A tryptophan, the only one in the site, sits on a strand of the target, a nuclear transport factor 2 family protein from the Telluria group. The site also takes in strands rich in aromatic side chains, a helix with both polar and nonpolar residues, and several loops. The binder is a helical minibinder of 81 residues.

Target sequence: MKLALTAALLATLVHPLTAAAQVTNDNWETTLRQFDSDYWKAFNSCEVQKMTMMNAEDLEFYHDLGGPMRGRQAFADATSRNICGKPDWRLRRGEVPGTVQYYPLRNNGTVYGAVITGEHYFYHLNKGQPERVEGRARFTHTLLLKDGQWQVGRMLSFDHGPAKQAE

Starting binder: SEMRRLLEEAYAAKELKELEKKLDEFEKVMEKAKAENPDKSELFYYLSYLLAVARFFAEQNIEQKKGVIEEMLRTVAKIES

This is the structural model for those sequences.
């Protein structure tokens, strides 16, 4: 009885931690902030395979000008070819400071997902030239837990315009 | 203008290769116009961003370029007014 309970407790506590710590009610915000930082670092540095594994298989990306994109493979392919496949050019995404908010999604008190919302900039990086901020949009991203790990489920980028208002 | 003409041709493109060719031509004209109009730099930066978005979405479905190119045309109109 005591040995069986100890083995059961150890089995539940020794869940494989092959990628990141398990997300819980107590650590959801800390893990979410780190996940989001890692996600956009991977996007910005063209670590496309790493970014892709952070997306849900059924990822959907809604853009107010470009329309919908469905499936994480579609997003990965477009990123690889049209952003990361250019030797002298990159697009970088950065948050507008002070605009980003994090919200848990709960069912019966248990965190099952999250919403991240705010404003972001898009920067143009040409080899040998200063980085230039080019665009600004609002965003709302929905994340879900799968096997105790964050995944991006839905991305919405909207209200696109110049990074600074032209007058 | 040459920017507007090239965008209208890109809008009408039926094949990705044709679209890419028109956007490449547009990019060259845009960069020249940007260098000649430093007082409009924020609009040209936005136009550069929209160009990347048009390429990104059109790869998955050639028709998805249309909304982006319409915004590009609006931006060119602002530059030229």
């Amino acid at each position: 009885m005591k040995l069986a309970l100890t083995a059961a407790l150890l089995a539940t506590l020794v869940h494989p931690l092959t990628a990141a710590a398990q997300v819980t009610n107590d650590n959801w915000e800390t893990t979410l902030r780190q996940f989001d930082s890692d996600y956009w670092k991977a996007f910005n540095s063209c670590e496309v395979q790493k970014m892709t594994m952070m997306n849900a298989e059924d990822l959907e990306f809604y853009h107010d000008l470009g329309g919908p994109m469905r499936g994480r493979q579609a997003f990965a392919d477009a990123t690889s070819r049209n952003i990361c496949g250019k030797p002298d050019w990159r697009l970088r995404r950065g948050e507008v400071p002070g605009t980003v908010q994090y919200y848990p999604l709960r069912n019966n008190g248990t965190v099952y997902g999250a919403v991240i919302t705010g404003e972001h900039y898009f920067y143009h990086l040409n080899k040998g030239q200063p980085e230039r901020v080019e665009g600004r949009a609002r965003f709302t991203h929905t994340l879900l837990l799968k096997d105790g790990q964050w995944q991006v489920g839905r991305m919405l980028s909207f209200d696109h315009g110049p990074a600074k208002q032209a007058e | 203008s040459e920017m507007r003409r090239l965008l209208e041709e890109a809008y009408a493109a039926k094949e990705l290769k044709e679209l890419e060719k028109k956007l490449d031509e547009f990019e060259k004209v845009m960069e020249k116009a940007k260098a000649e109009n430093p007082d409009k730099s924020e609009l040209f930066y936005y136009l550069s961003y929209l160009l990347a978005v048009a390429r990104f979405f059109a790869e998955q479905n050639i028709e998805q370029k249309k909304g982006v190119i319409e915004e590009m045309l609006r931006t060119v109109a602002k530059i030229e007014s």

Every structure here is predicted, and every statement about binding is inferred from those models rather than measured. At the start, binder helix 3 supplies most of the interface, with its Ala52 against that tryptophan, target Trp89, while helix 4 lies along the loop around target Leu65. Swaps are always in the binder, and each candidate is built on and compared with the best design so far, the reference.

## Candidate 1: positions 16, 55, 57 and 60

Leu16→Asp in helix 2, with Arg55→Ser, Phe57→Val and Gln60→Val in helix 3, gives a predicted gain. Ser55 removes a positive charge from beside target Lys86 and settles against target Asn82, with a backbone hydrogen bond. Val60 keeps the contact with target Met69, offering it a wholly nonpolar partner, while Asp16 has no steady contact.

Val57 reaches only target Gly66, whereas the phenylalanine also covered Phe61, His63 and Met69. The other swaps may outweigh that lost packing, though their effects cannot be separated. All four enter the reference.

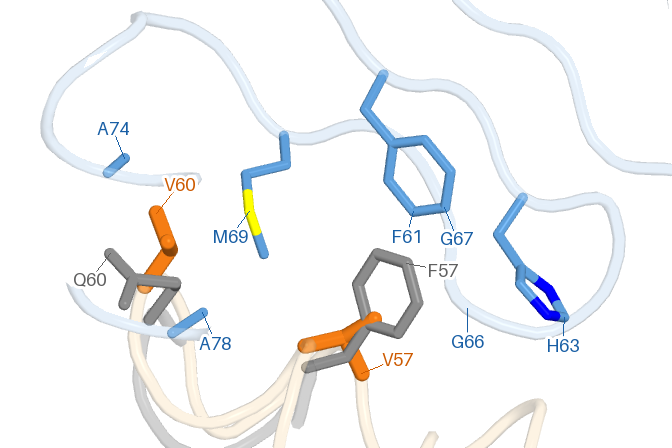
Phe57→Val and Gln60→Val near target Phe61, His63, Gly66 and Met69, with old side chains in gray, new ones in orange and target residues in blue. Each close-up shows one of several predicted models, with close polar atoms joined by dashes; some don't hold up in repeat predictions, and the text doesn't count them.

## Candidate 2: three glutamates

Glu42→Gly and Glu59→Arg in helix 3, with Glu71→Asp in helix 4, are predicted to weaken binding greatly. Gly42 and Asp71 lose their hold on target Lys164 and Leu65, respectively. Glu59 had a salt bridge to target Arg81, which an arginine would plausibly repel. The binder adopts a different pose, in which Arg59 pairs with target Asp58 but lies near the positive Arg154. The reference stands.

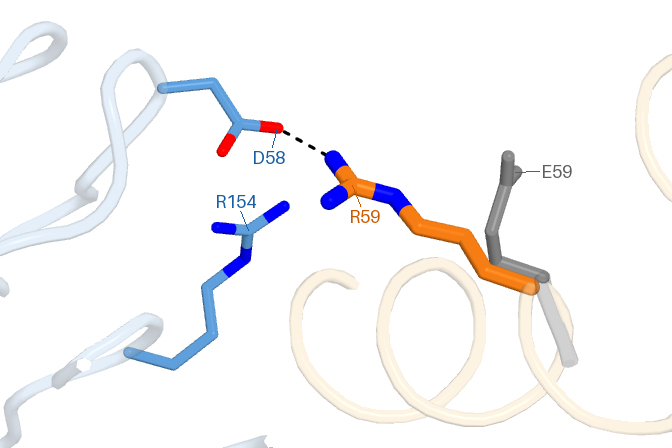
Glu59→Arg with target Asp58 and Arg154, the old binder superimposed on the new pose.

## Candidate 3: along helix 4

The combination of Gln64→His, Gly67→Leu, Val68→Ile and Lys78→Arg brings a large predicted loss. The binder can no longer be placed reliably, so there are no new contacts to read. In the reference, Gln64 hydrogen-bonds to the backbone of target Gly66 and Pro68, Val68 meets target Leu65 through both packing and a backbone bond, and binder Gly67 grazes the same leucine. Added bulk may spoil this close approach, and none of the swaps is kept.

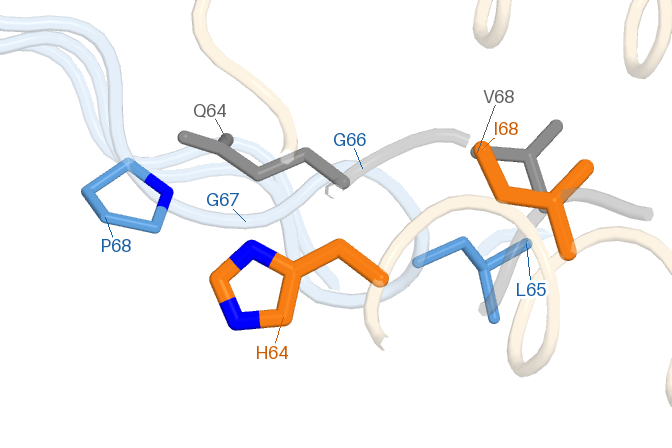
Gln64→His and Val68→Ile beside target Leu65, Gly66, Gly67 and Pro68.

## Candidate 4: positions 53 and 59

Val53→Leu and Glu59→Tyr, both in helix 3, are predicted to be tolerated, with no clear change. Leu53 rests on target His63 as the valine did. Tyr59 gives up the salt bridge to target Arg81 and the hydrogen bond to Asn82, and lies along Asp77, Ala78 and Arg81 of the target helix. Elsewhere, binder Tyr49 slips off target Leu91. New packing may roughly repay these losses, and the reference is unchanged.

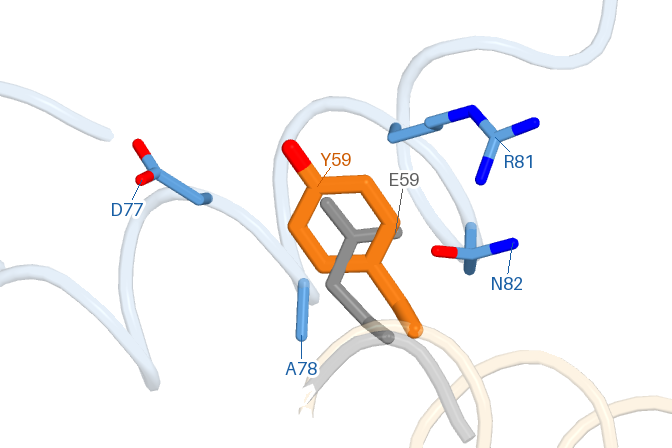
Glu59→Tyr against target Asp77, Ala78, Arg81 and Asn82.

## Candidate 5: positions 55 and 64

With Ser55→Phe and Gln64→Ser, the modelled interface deteriorates. Phe55 makes the same contacts with target Asn82 as serine, so its ring finds no new partner. Ser64 still bonds to the backbone of target Gly66 but no longer to Pro68. Either the shorter reach or a poorly buried ring could be responsible, and both swaps are dropped.

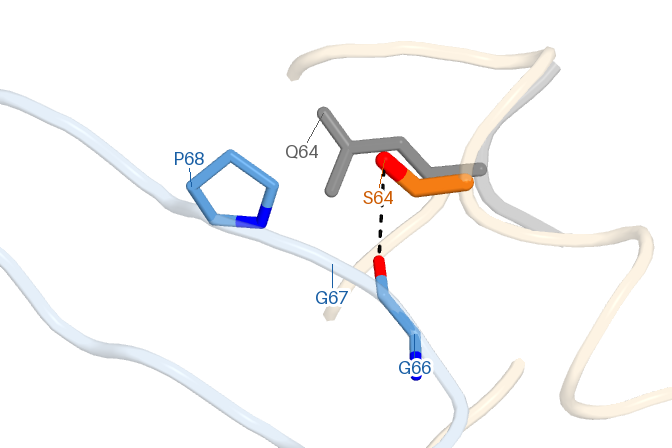
Gln64→Ser beside target Gly66, Gly67 and Pro68.

## Candidate 6: positions 52 and 59

Pairing Ala52→Pro with Glu59→Tyr is expected to enhance affinity. Pro52 takes the alanine's place on target Trp89. Tyr59 again lies along the target helix, this time with a hydrogen bond to its Asp77. Binder Asp16 picks up a salt bridge to target Arg81, while Ser55 loses its backbone bond to target Asn82.

Proline is usually awkward within a helix, but here it may adjust the local geometry in a way that suits the tyrosine. Since Tyr59 brought no gain alongside Leu53, the result is best assigned to the pair. Both are carried forward.

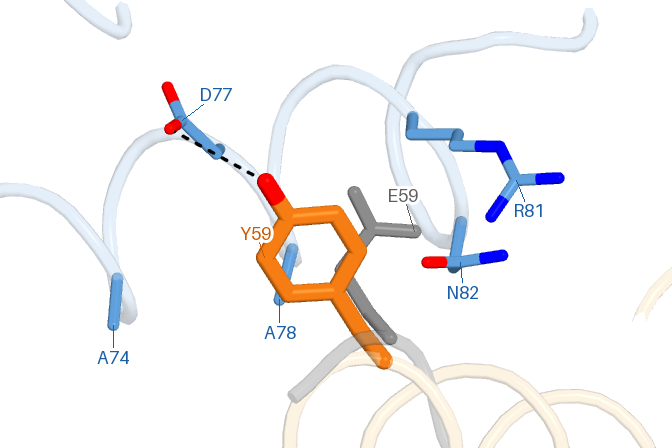
Glu59→Tyr with target Ala74, Asp77, Ala78, Arg81 and Asn82.

## Candidate 7: positions 34 and 43

Lys34→Ile in helix 2 and Leu43→Gly in helix 3 leave predicted binding about level. The first removes a like charge near target Arg132, and the second a glancing contact with target Pro162. Small adjustments follow: binder Glu27 pairs with target Lys86, Glu42 meets target Pro162 and Ser48 bonds to target Arg132, while Tyr46 stops packing against target His160. These appear to balance, and neither swap is retained.

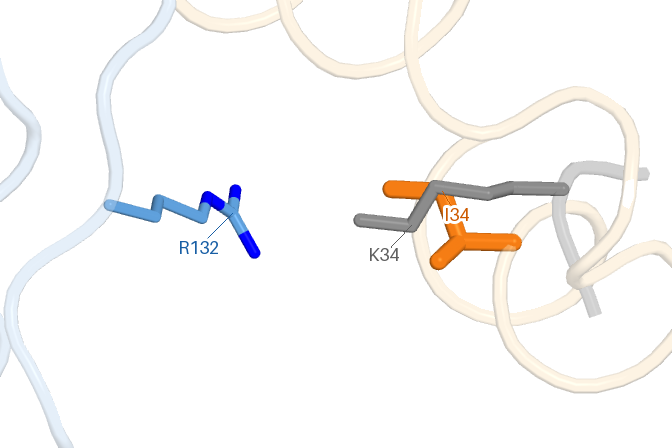
Lys34→Ile near target Arg132.

## Candidate 8: positions 16 and 57

The modelled interface is about as good after Asp16→Ser and Val57→Ala. Ser16 only brushes target Arg81, so the salt bridge is gone, and Ala57 touches target Gly66 just as valine did. This suggests that neither the bridge nor valine's extra methyl groups contribute much. The reference keeps Asp16 and Val57.

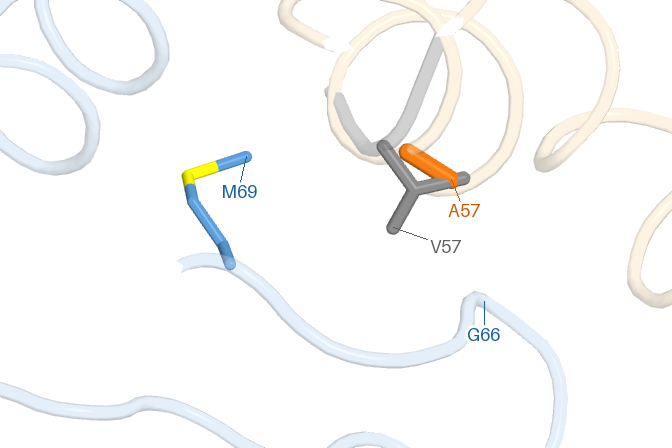
Val57→Ala near target Gly66 and Met69.

## Candidate 9: positions 49 and 60

In helix 3, Tyr49→His and Val60→Gln are predicted to be neutral together. Tyr49 lay among target Leu91, Phe122, Glu134 and His160, hydrogen-bonding to the last two. The smaller histidine stays on target Phe122 and Glu134, adds Gly135 and bonds to His124 instead. Gln60 exchanges packing on target Met69 for a bond to the backbone of target Arg70. Each seems to find a fair substitute for what it loses, and the reference holds.

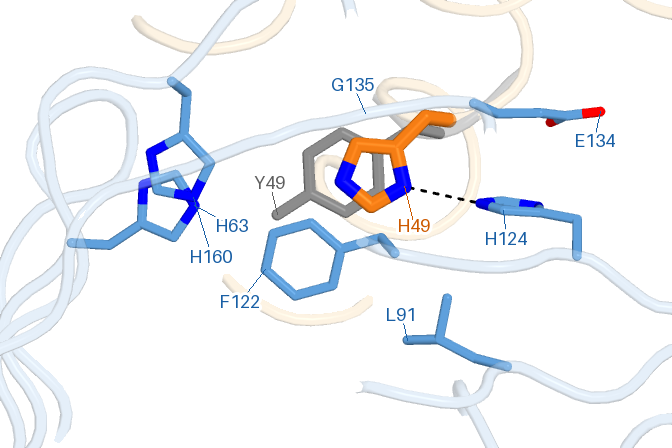
Tyr49→His among target Leu91, Phe122, His124, Glu134 and His160.

## Candidate 10: positions 49 and 59

Tyr49→Trp with Tyr59→Met is expected to reduce affinity. Both new side chains keep their packing partners, but Trp49 lacks the hydrogen bond to target His160 and Met59 lacks the one to target Asp77. The bridge from binder Asp16 to target Arg81 also goes. A reasonable reading is that polar contacts are lost here without replacement, whereas His49 found an alternative. Both tyrosines stay.

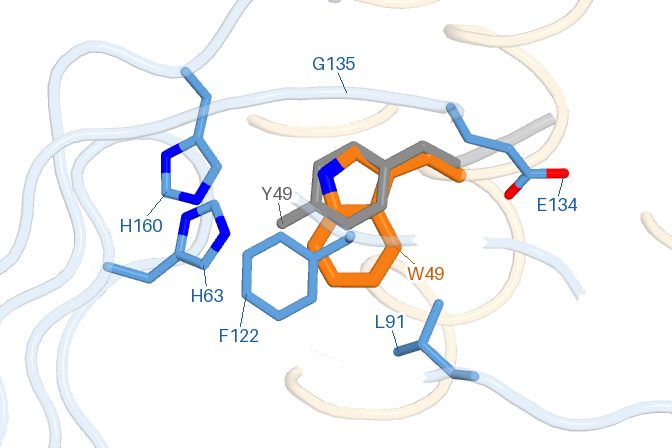
Tyr49→Trp among target Leu91, Phe122, Glu134 and His160.

## Candidate 11: positions 16, 55 and 57

Asp16→Leu, Ser55→Arg and Val57→Phe, each a return to the starting residue, are predicted to strengthen binding. Phe57 once more spreads across target Phe61, His63, Gly66 and Met69. Leu16 forfeits the bridge to target Arg81, and Arg55 leans on target Asn82 while bringing its charge back near Lys86. Binder Tyr46 gains a bond to the backbone of target Gly161, and Val53 leaves target His63.

The restored aromatic packing is the likeliest source of the gain, although it is not isolated. If so, candidate 1 advanced in spite of its Val57. All three swaps pass into the reference.

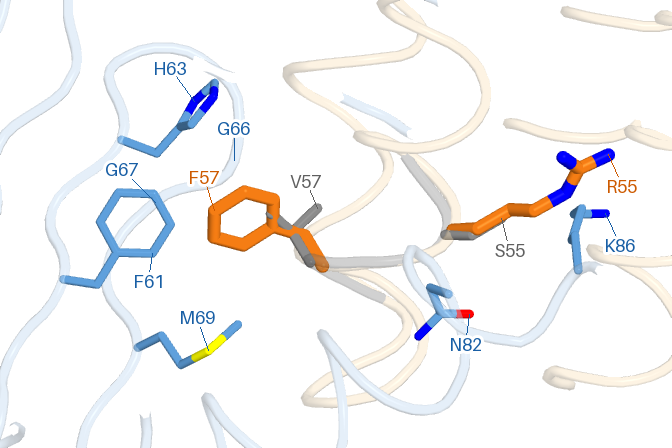
Val57→Phe and Ser55→Arg with target Phe61, His63, Gly66, Met69, Asn82 and Lys86.

## Candidate 12: positions 55 and 57

Arg55→Asn and Phe57→Ile are predicted to be severely damaging. Ile57 reaches target His63 and Gly66 but misses Phe61 and Met69, and Asn55 trades packing on target Asn82 for a backbone hydrogen bond. Binder Tyr49 also loses its backbone bond to target Glu134. A branched aliphatic side chain probably cannot cover the surface that a flat ring does, though Asn55 may share the cost. Neither is adopted.

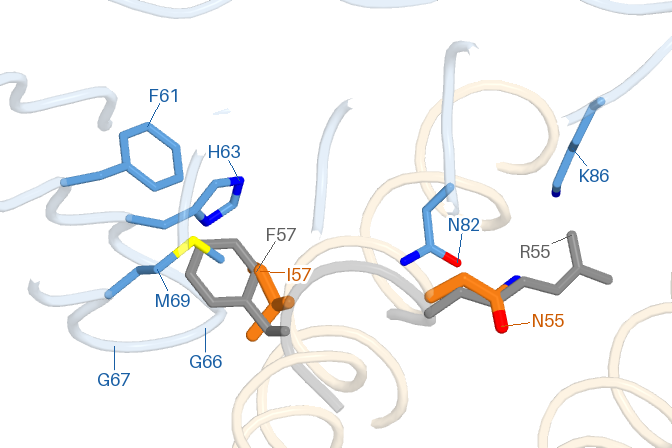
Phe57→Ile and Arg55→Asn with target Phe61, His63, Gly66, Met69, Asn82 and Lys86.

## Candidate 13: across helices 2 and 3

Under Glu20→Arg and Leu23→Lys in helix 2, plus Tyr49→His and Tyr59→Glu, the modelled interface deteriorates sharply. Arg20 abandons a salt bridge to target Arg81, although Glu59 forms one, and Lys23 puts a positive charge near target Lys86. The pose shifts, His49 retains only target Phe122 and Glu134, and binder Tyr46 and Gln64 lose bonds to the target backbone.

His49 and Glu59 were both accommodated earlier, so suspicion falls on the new positive charges facing a basic patch, or on the combination. The reference remains in place.

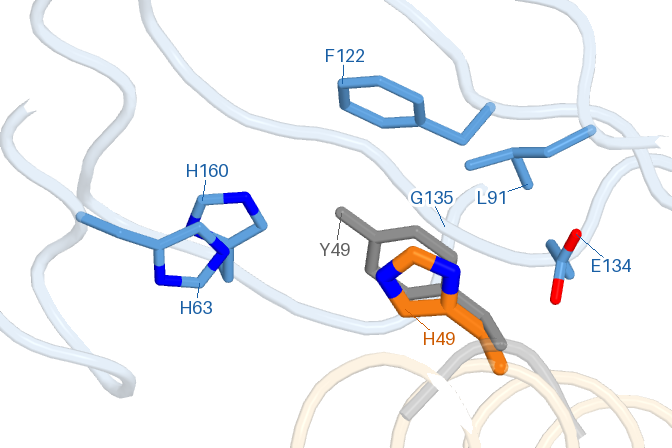
Tyr49→His with target Leu91, Phe122, Glu134, Gly135 and His160.

## Candidate 14: positions 57 and 71

Phe57→Ser with Glu71→Phe produces a heavy predicted loss. Ser57 touches only target Gly66, and Phe71 finds nothing beyond the target Leu65 that glutamate already met. Binder Tyr46 and Val68 lose their hydrogen bonds to the target backbone, and new contacts from binder Glu27 and Val53 apparently do not compensate. The missing ring at 57 is again a plausible cause, and the swaps are set aside.

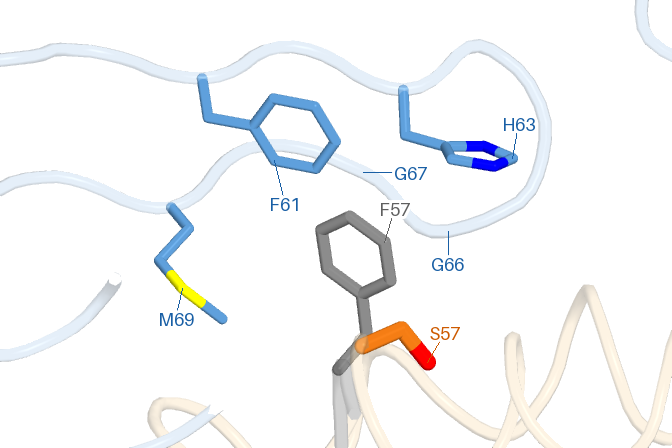
Phe57→Ser beside target Phe61, His63, Gly66 and Met69.

## Candidate 15: across helices 3 and 4

Together, Tyr45→Gln, Phe57→His, Gln64→Ile and Glu71→Phe are expected to reduce affinity drastically. No dependable pose emerges, so only the old contacts offer guidance. Tyr45 lay against target Arg132 and Glu134 and bonded to the arginine, Phe57 covered the patch around target Phe61, and Gln64 made hydrogen bonds that an isoleucine side chain cannot. With so much disturbed, no single swap can be blamed, and none is kept.

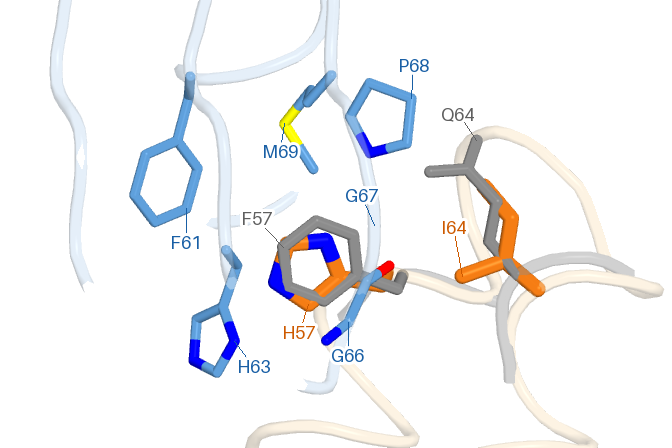
Phe57→His and Gln64→Ile with target Phe61, His63, Gly66, Pro68 and Met69.

## The resulting design

The best design overall is candidate 11, a large predicted gain over the start. Its net changes are Ala52→Pro, Glu59→Tyr and Gln60→Val, and its interface is modelled with confidence.

Final binder: SEMRRLLEEAYAAKELKELEKKLDEFEKVMEKAKAENPDKSELFYYLSYLLPVARFFAYVNIEQKKGVIEEMLRTVAKIES

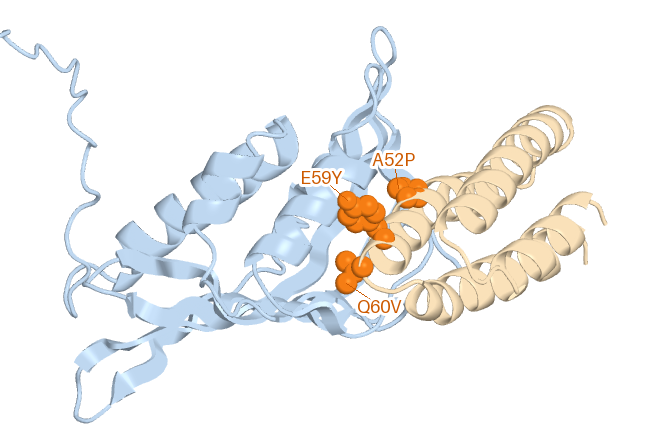
The whole final complex, with the target in pale blue, the binder in pale orange and the side chains that differ from the start as orange spheres.

## What this target wants

The predictions favor an aromatic face on binder helix 3. Phenylalanine at 57 covers target Phe61, His63 and Met69, next to binder Phe56, which was never varied and sits among nonpolar residues. Tyrosines at 45, 46, 49 and 59 combine packing with the ability to hydrogen-bond, although histidine can serve at 49 in one setting. Compact nonpolar residues complete the face, with Pro52 on target Trp89 and Val60 on target Met69, each adopted along with other swaps. On helix 4, the models favor Gln64 for its reach to the target backbone, and Gly67 and Val68 close against target Leu65.

The changes to avoid, all judged from combined swaps, are replacing the phenyl ring at 57, shortening or removing the polar side chain at 64, crowding the target's Leu65 loop, and giving up hydrogen bonds without substitutes. The predictions also disfavor added positive charge at binder positions 20, 23 and 59, opposite target Arg81 and Lys86, even though arginine at 55 is accommodated.